# Designing a minibinder for the SecDF P1 head subdomain

The target is a SecDF P1 head subdomain domain-containing protein.

Target sequence: MLMMASPAIAQSNAETVVRFTGFLGDLRFSAEQLRAELDNATDDTAQVAIALDEDASAAFALFTRTHLNQPVTMFVCGETAAAPTITAEITSGFAITDPIERDRAAEIVDALNGLQPCPE

Starting binder sequence: MEEVVKRELEKHKYKNEEDLVFQLYKLVKRELEKANGGSGYVLQDELIKFLNEAVELAKEIIKERQ

Backbone model:
Amino acid sequence: MLMMASPAIAQSNAETVVRFTGFLGDLRFSAEQLRAELDNATDDTAQVAIALDEDASAAFALFTRTHLNQPVTMFVCGETAAAPTITAEITSGFAITDPIERDRAAEIVDALNGLQPCPE
Amino acid sequence: MEEVVKRELEKHKYKNEEDLVFQLYKLVKRELEKANGGSGYVLQDELIKFLNEAVELAKEIIKERQ
Repeated sequence: MLMMASPAIAQSNAETVVRFTGFLGDLRFSAEQLRAELDNATDDTAQVAIALDEDASAAFALFTRTHLNQPVTMFVCGETAAAPTITAEITSGFAITDPIERDRAAEIVDALNGLQPCPE
Repeated sequence: MEEVVKRELEKHKYKNEEDLVFQLYKLVKRELEKANGGSGYVLQDELIKFLNEAVELAKEIIKERQ
């Protein structure tokens, strides 16, 4: 069995767990820049709510202002999680996914909080 | 909005700024649900704008207490 992890001690760059892409650029966040929790959970689905730290929130505010009235795509753990059109600048540092299968959403929350690698 | 945010900050301890944001999100969602007759429907634009305002107010209130 091959280990999937790169040499951990030599790798200084944080793995991207949340990414937003739009026509005018993309924005990437690692687990240490945010916290995540489940919201609106049912037996079948849940959403992943994300709160960005202060520096990441400022970058996200600029990104959303730059993409006003344009579609962006949100990825969590490399999977498309929402594709909204930006209707207002977001200065709160808050983002939330579309509903995701419940067990997968829970795995994603753990990964975004740095407790495990992103699931495959 | 300001009075509701003040009361929430008095009622709850928070661990960090991210936890504060989650608490304010739940507060804003609850208040918007009440305004819509308790149906649970919340418009995304309203949520974004009220949450922006709530977070800004909370940070101002916390700064004044220092």

Every structure and binding effect described here is computed, not measured.

## Mutant 1

Problem: What do Y25R and K29Q, both in helix 2, do to the starting binder?

Solution: Predicted affinity falls, so the starting design remains the current lead. R25 still touches target F94 and trades tyrosine's hydrogen bond to target D39 for a salt bridge. Q29 loses lysine's salt bridge to D39 and hydrogen bond to target N40, which arginine may not offset.

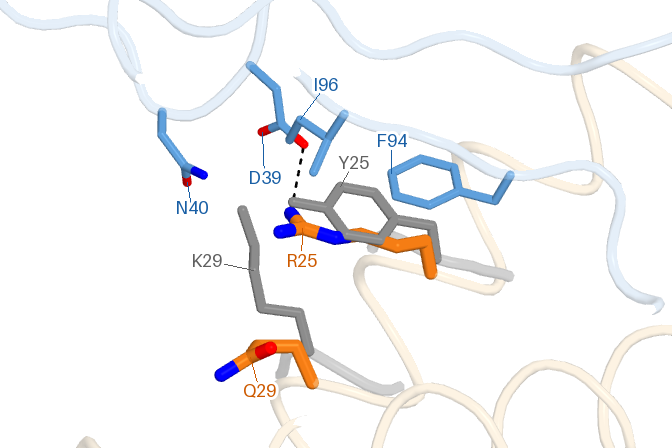
Y25R and K29Q near target D39, N40 and F94, with old side chains gray, new ones orange and target residues blue. Each close-up shows one of several predicted models, with close polar atoms joined by dashes; the text follows the consensus of the predictions, so the two can differ.

## Mutant 2

Problem: How does V21W in helix 2 fare with I48Y and K49V in helix 3?

Solution: The mutant is predicted to bind far worse, with no reliable placement. Originally, V21 rests against target A51 and F94, I48 grazes target loop T87–I90, and K49 touches target A88. The larger rings may not fit.

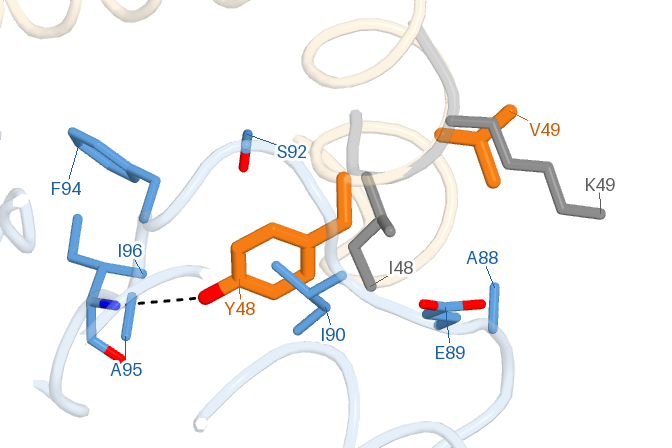
I48Y and K49V near target A88, E89 and I90.

## Mutant 3

Problem: What follows from H12P in a loop, F22L in helix 2 and F50M in helix 3?

Solution: Predicted affinity hardly moves, and the lead stands. L22 keeps phenylalanine's contacts with target R35, E37, A49, A51 and F94 but loses A36 and I50, while binder V21 leaves F94. A smaller hydrophobic side chain seems adequate. Positions 12 and 50 make no lasting target contact.

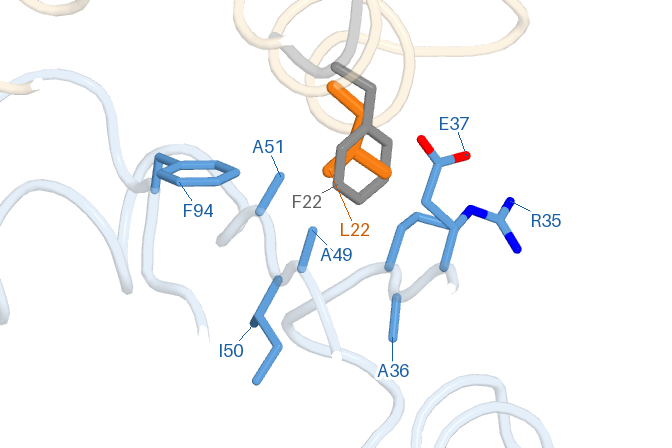
F22L near target R35, E37, A51 and F94.

## Mutant 4

Problem: What is the effect of Y25F with I48L?

Solution: The predicted effect is strongly negative, and the binding geometry is uncertain. I48 only grazes the target, whereas Y25 hydrogen-bonds to target D39. Losing that hydroxyl is a plausible cause, though neither substitution is tested alone.

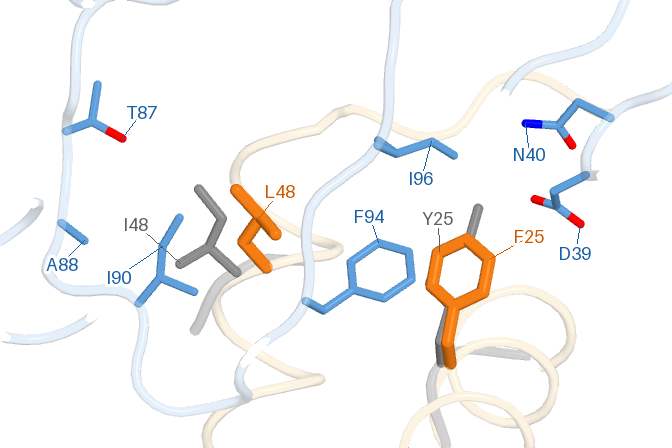
Y25F and I48L near target D39, I90 and F94.

## Mutant 5

Problem: How does the binder respond to V21S and K26E in helix 2?

Solution: The modelled interaction gets weaker. S21 exchanges packing against target A51 and F94 for a hydrogen bond to the target's S92 backbone. E26 loses the salt bridge to target E37 and puts negative charge near target D39. New contacts from binder E17, E18 and D19 to target D53, L52 and R35, respectively, apparently cannot compensate.

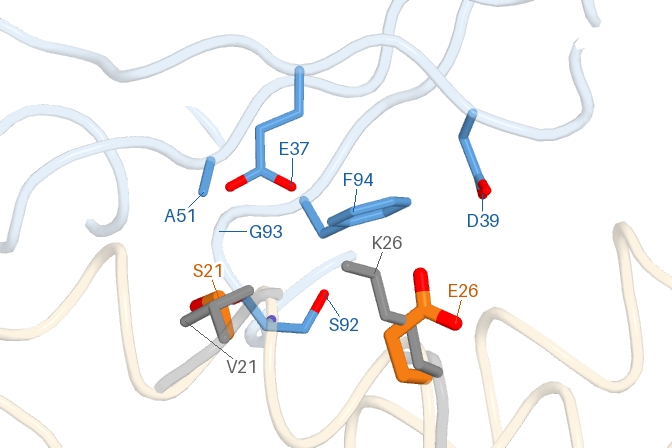
V21S and K26E near target E37, D39, A51 and S92.

## Mutant 6

Problem: What happens with E17D in helix 2 and K49Y in helix 3?

Solution: Predicted binding is about the same, so neither is kept. The shorter D17 avoids the like charge of target E54, while Y49 loses contact with target A88. These effects may be small or may cancel.

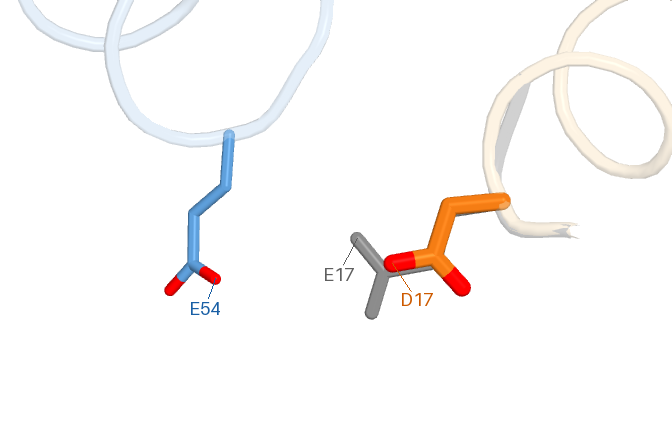
E17D near target E54.

## Mutant 7

Problem: What do N16D, in the loop before helix 2, and E18I, within that helix, do?

Solution: Predicted affinity rises, and both enter the current lead. Where asparagine merely touches target R35, D16 forms a salt bridge. I18 keeps contact with target R35, A51 and D53, adds L34 and L52, and removes a negative charge beside D53. Either substitution could explain the gain.

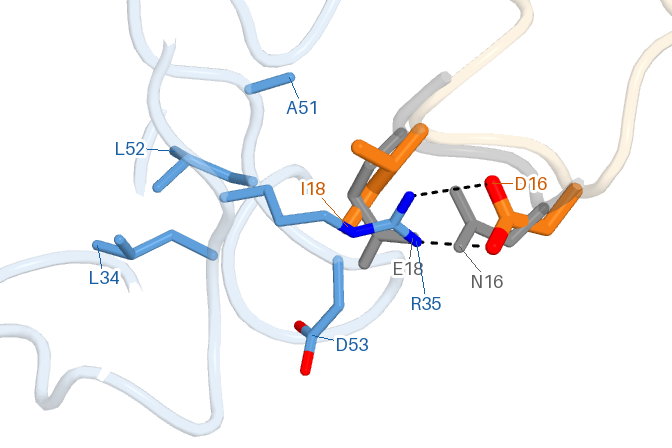
N16D and E18I near target L34, R35, A51, L52 and D53.

## Mutant 8

Problem: How does D16E fare with I48K and L51M in helix 3?

Solution: It greatly underperforms the current lead in silico. E16 keeps the salt bridge to target R35, and binder D19 adds another. K48 now rests on target I90, and M51 retains target S92 and F94. Binder F22 loses its packing against F94, but the contacts do not readily explain so large a drop.

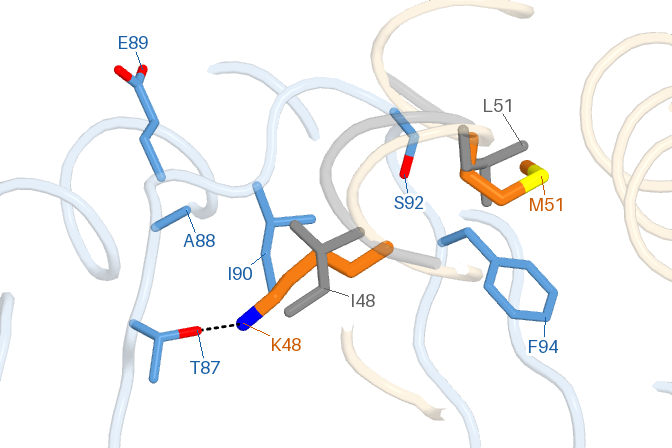
I48K and L51M near target I90, S92 and F94.

## Mutant 9

Problem: What if D16E comes with F22R and Y25I?

Solution: Predicted affinity falls steeply, and no dependable pose emerges. Arginine puts charge where F22 covers target A49, A51 and F94, and isoleucine cannot hydrogen-bond to target D39 as Y25 does. Both may be costly; the part D16E plays is unresolved.

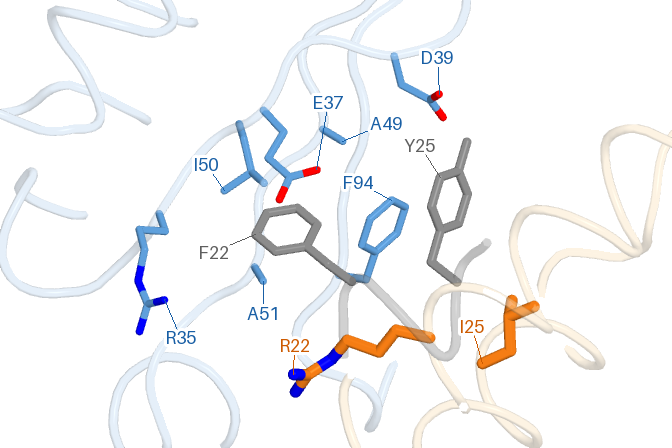
F22R and Y25I overlaid on the lead's pose, near target R35, D39, A51 and F94.

## Mutant 10

Problem: What results from pairing F22L with N52K in helix 3?

Solution: The pair is predicted to bind far worse, and its placement is uncertain. Since mutant 3 tolerates F22L, suspicion falls on N52K. Asparagine hydrogen-bonds to the backbone of target E89, T91 and S92 and to the T91 side chain, a network that long, positive lysine probably cannot reproduce.

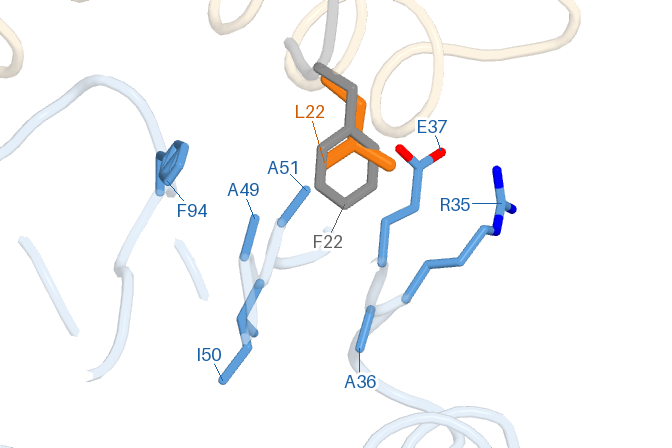
F22L near target R35, A49, A51 and F94.

## Mutant 11

Problem: How do I18A in helix 2 and L43D in helix 3 affect binding?

Solution: The predicted effect is roughly neutral, and the lead is unchanged. Of isoleucine's partners, A18 retains only target R35, while binder Y25 gains target I96. Position 43 stays off the interface. Bulk at 18 seems dispensable, hinting that mutant 7 benefits more from its charge changes.

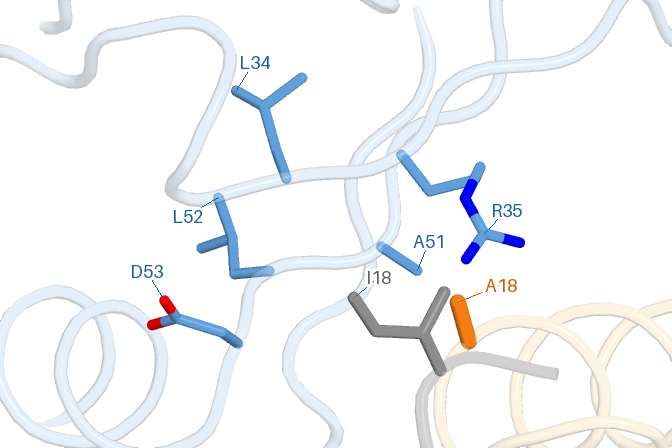
I18A near target L34, R35, A51, L52 and D53.

## Mutant 12

Problem: What comes of E10D, E17Y and D45Y, in helices 1, 2 and 3?

Solution: The mutant outperforms the current lead in silico and replaces it. Y17 removes a like charge near target E54, lies against target D53 and E54, and hydrogen-bonds to the target's S92 backbone. Binder K59 gains a salt bridge to E54. Y45 gives up a hydrogen bond to target T87 but touches both T87 and A88. Position 10 makes no lasting contact, so the tyrosines are the likelier contributors, though neither is isolated.

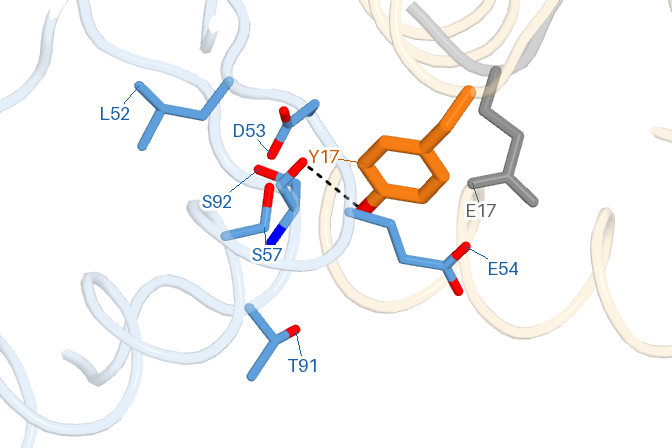
E17Y near target D53, E54 and S92.

## Mutant 13

Problem: What do L43D and N52D, both in helix 3, change?

Solution: The modelled interaction is about as strong, and neither is carried forward. D52 keeps hydrogen bonds to target T91 and S92, loses the one to the E89 backbone, and gains the S92 side chain and contact with target I90. Aspartate's similar shape apparently suits this loop. Position 43 again has no steady partner.

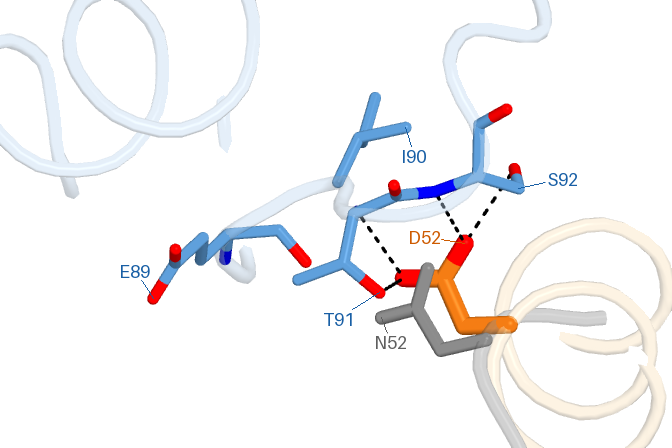
N52D near target E89, I90, T91 and S92.

## Mutant 14

Problem: How do the neighbouring substitutions V21M and F22R fare?

Solution: The modelled interaction gets much weaker. M21 only brushes the target, and both positions lose target F94. R22 forms a salt bridge with target E37 but sits near positive target R35. Binder Y17 also loses its bond to target S92, I18 its contact with target A51, and K59 its bridge to target E54. Disturbing the hydrophobic centre seems to loosen its surroundings.

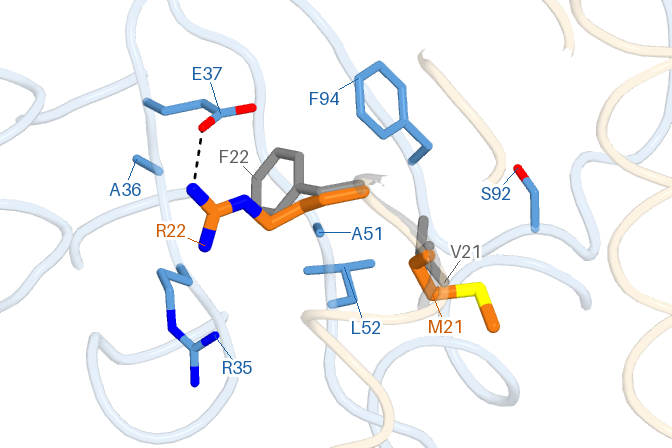
V21M and F22R near target R35, E37, A51 and F94.

## Mutant 15

Problem: What is the combined effect of H12N, Y25M and N52D?

Solution: The predicted effect is strongly negative, with no trustworthy pose. H12 lies off the interface and mutant 13 tolerates N52D, which points to Y25M. Methionine cannot replace tyrosine as a hydrogen-bond donor to target D39.

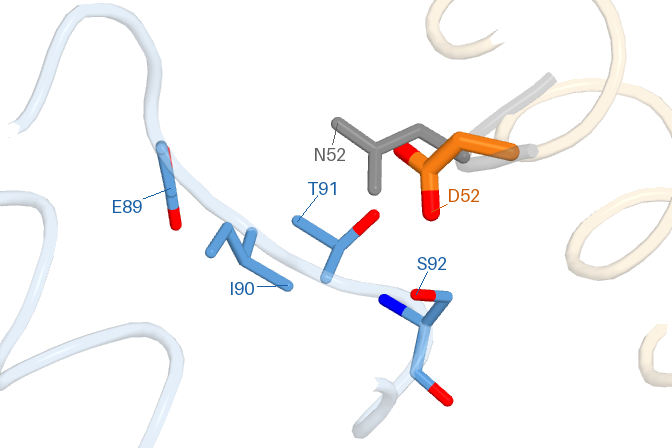
N52D overlaid on the lead's pose, near target E89, T91 and S92.

## Mutant 16

Problem: What happens when K26R accompanies N52D?

Solution: Predicted affinity holds about level, and the current lead stays. Arginine preserves lysine's salt bridge to target E37, suggesting that either positive side chain serves. D52 again hydrogen-bonds to target T91 and S92.

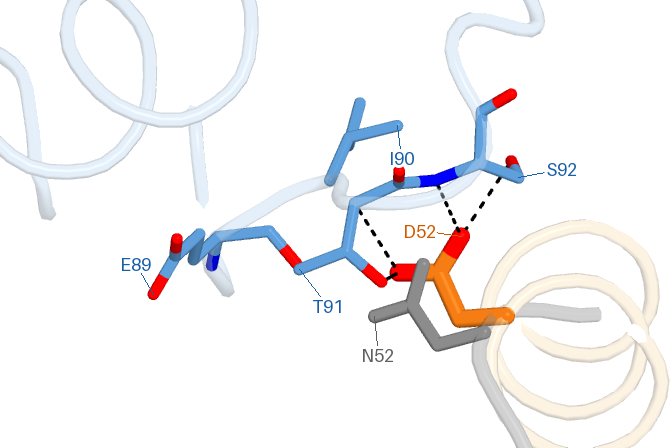
N52D beside the target's E89–S92 loop.

## Mutant 17

Problem: How does H12N fare with Y25Q?

Solution: The mutant roughly matches the lead in silico and is not adopted. N12 has no steady target contact, while Q25, like tyrosine, hydrogen-bonds to target D39 and touches target F94. Every mutant with phenylalanine, isoleucine or methionine here is predicted to bind far worse. Each carries other substitutions, but the pattern suggests that the donor matters more than the ring.

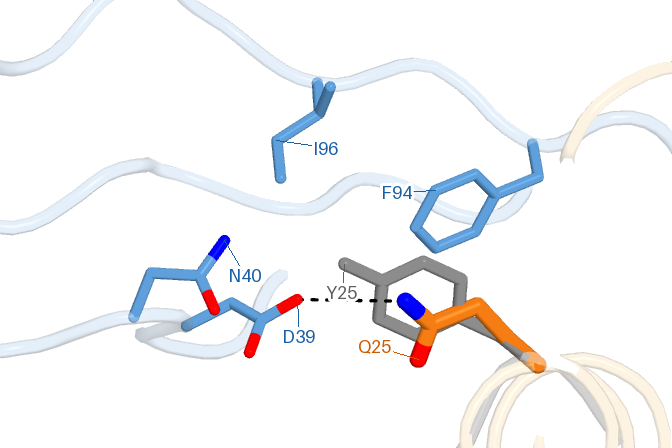
Y25Q near target D39, N40 and F94.

## The final design and what the target wants

The best design is mutant 12, which carries E10D, N16D, E17Y, E18I and D45Y. It is predicted to bind far better than the start, with a confidently modelled interface.

Final sequence: MEEVVKRELDKHKYKDYIDLVFQLYKLVKRELEKANGGSGYVLQYELIKFLNEAVELAKEIIKERQ

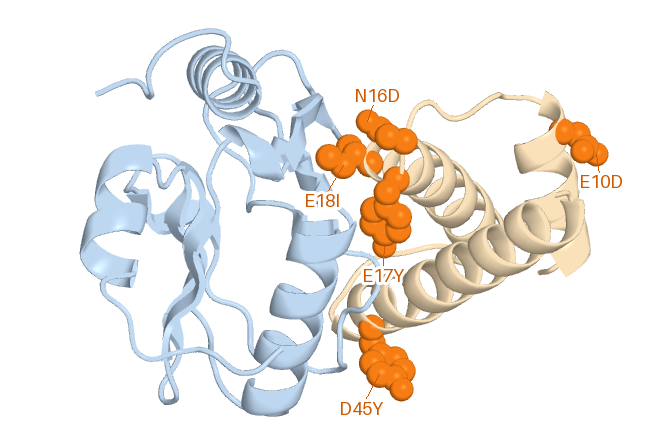
The final complex, with the target pale blue, the binder pale orange and the substituted side chains as orange spheres.

At the centre, the predictions favor hydrophobic residues over the target strands bearing A51 and F94: valine at binder position 21 and phenylalanine or leucine at 22. They also favor a hydrogen-bond donor at 25, tyrosine or glutamine, for target D39, and positive charges at 26 and 29 for target E37 and D39. Asparagine or aspartate at 52 holds the target loop around T91 and S92, with binder L51 and V55 packing alongside.

The predicted gains come in groups at the edges: aspartate at 16 facing target R35 with a nonpolar residue at 18, and tyrosines at 17 and 45 against target E54 and T87.

Judging from combined substitutions, the predictions favor avoiding arginine at 22, lysine at 52, side chains without a donor at 25, large or polar replacements at 21, and loss of positive charge at 26 or 29. Every mutant altering I48 is also predicted to bind far worse, though none isolates that position.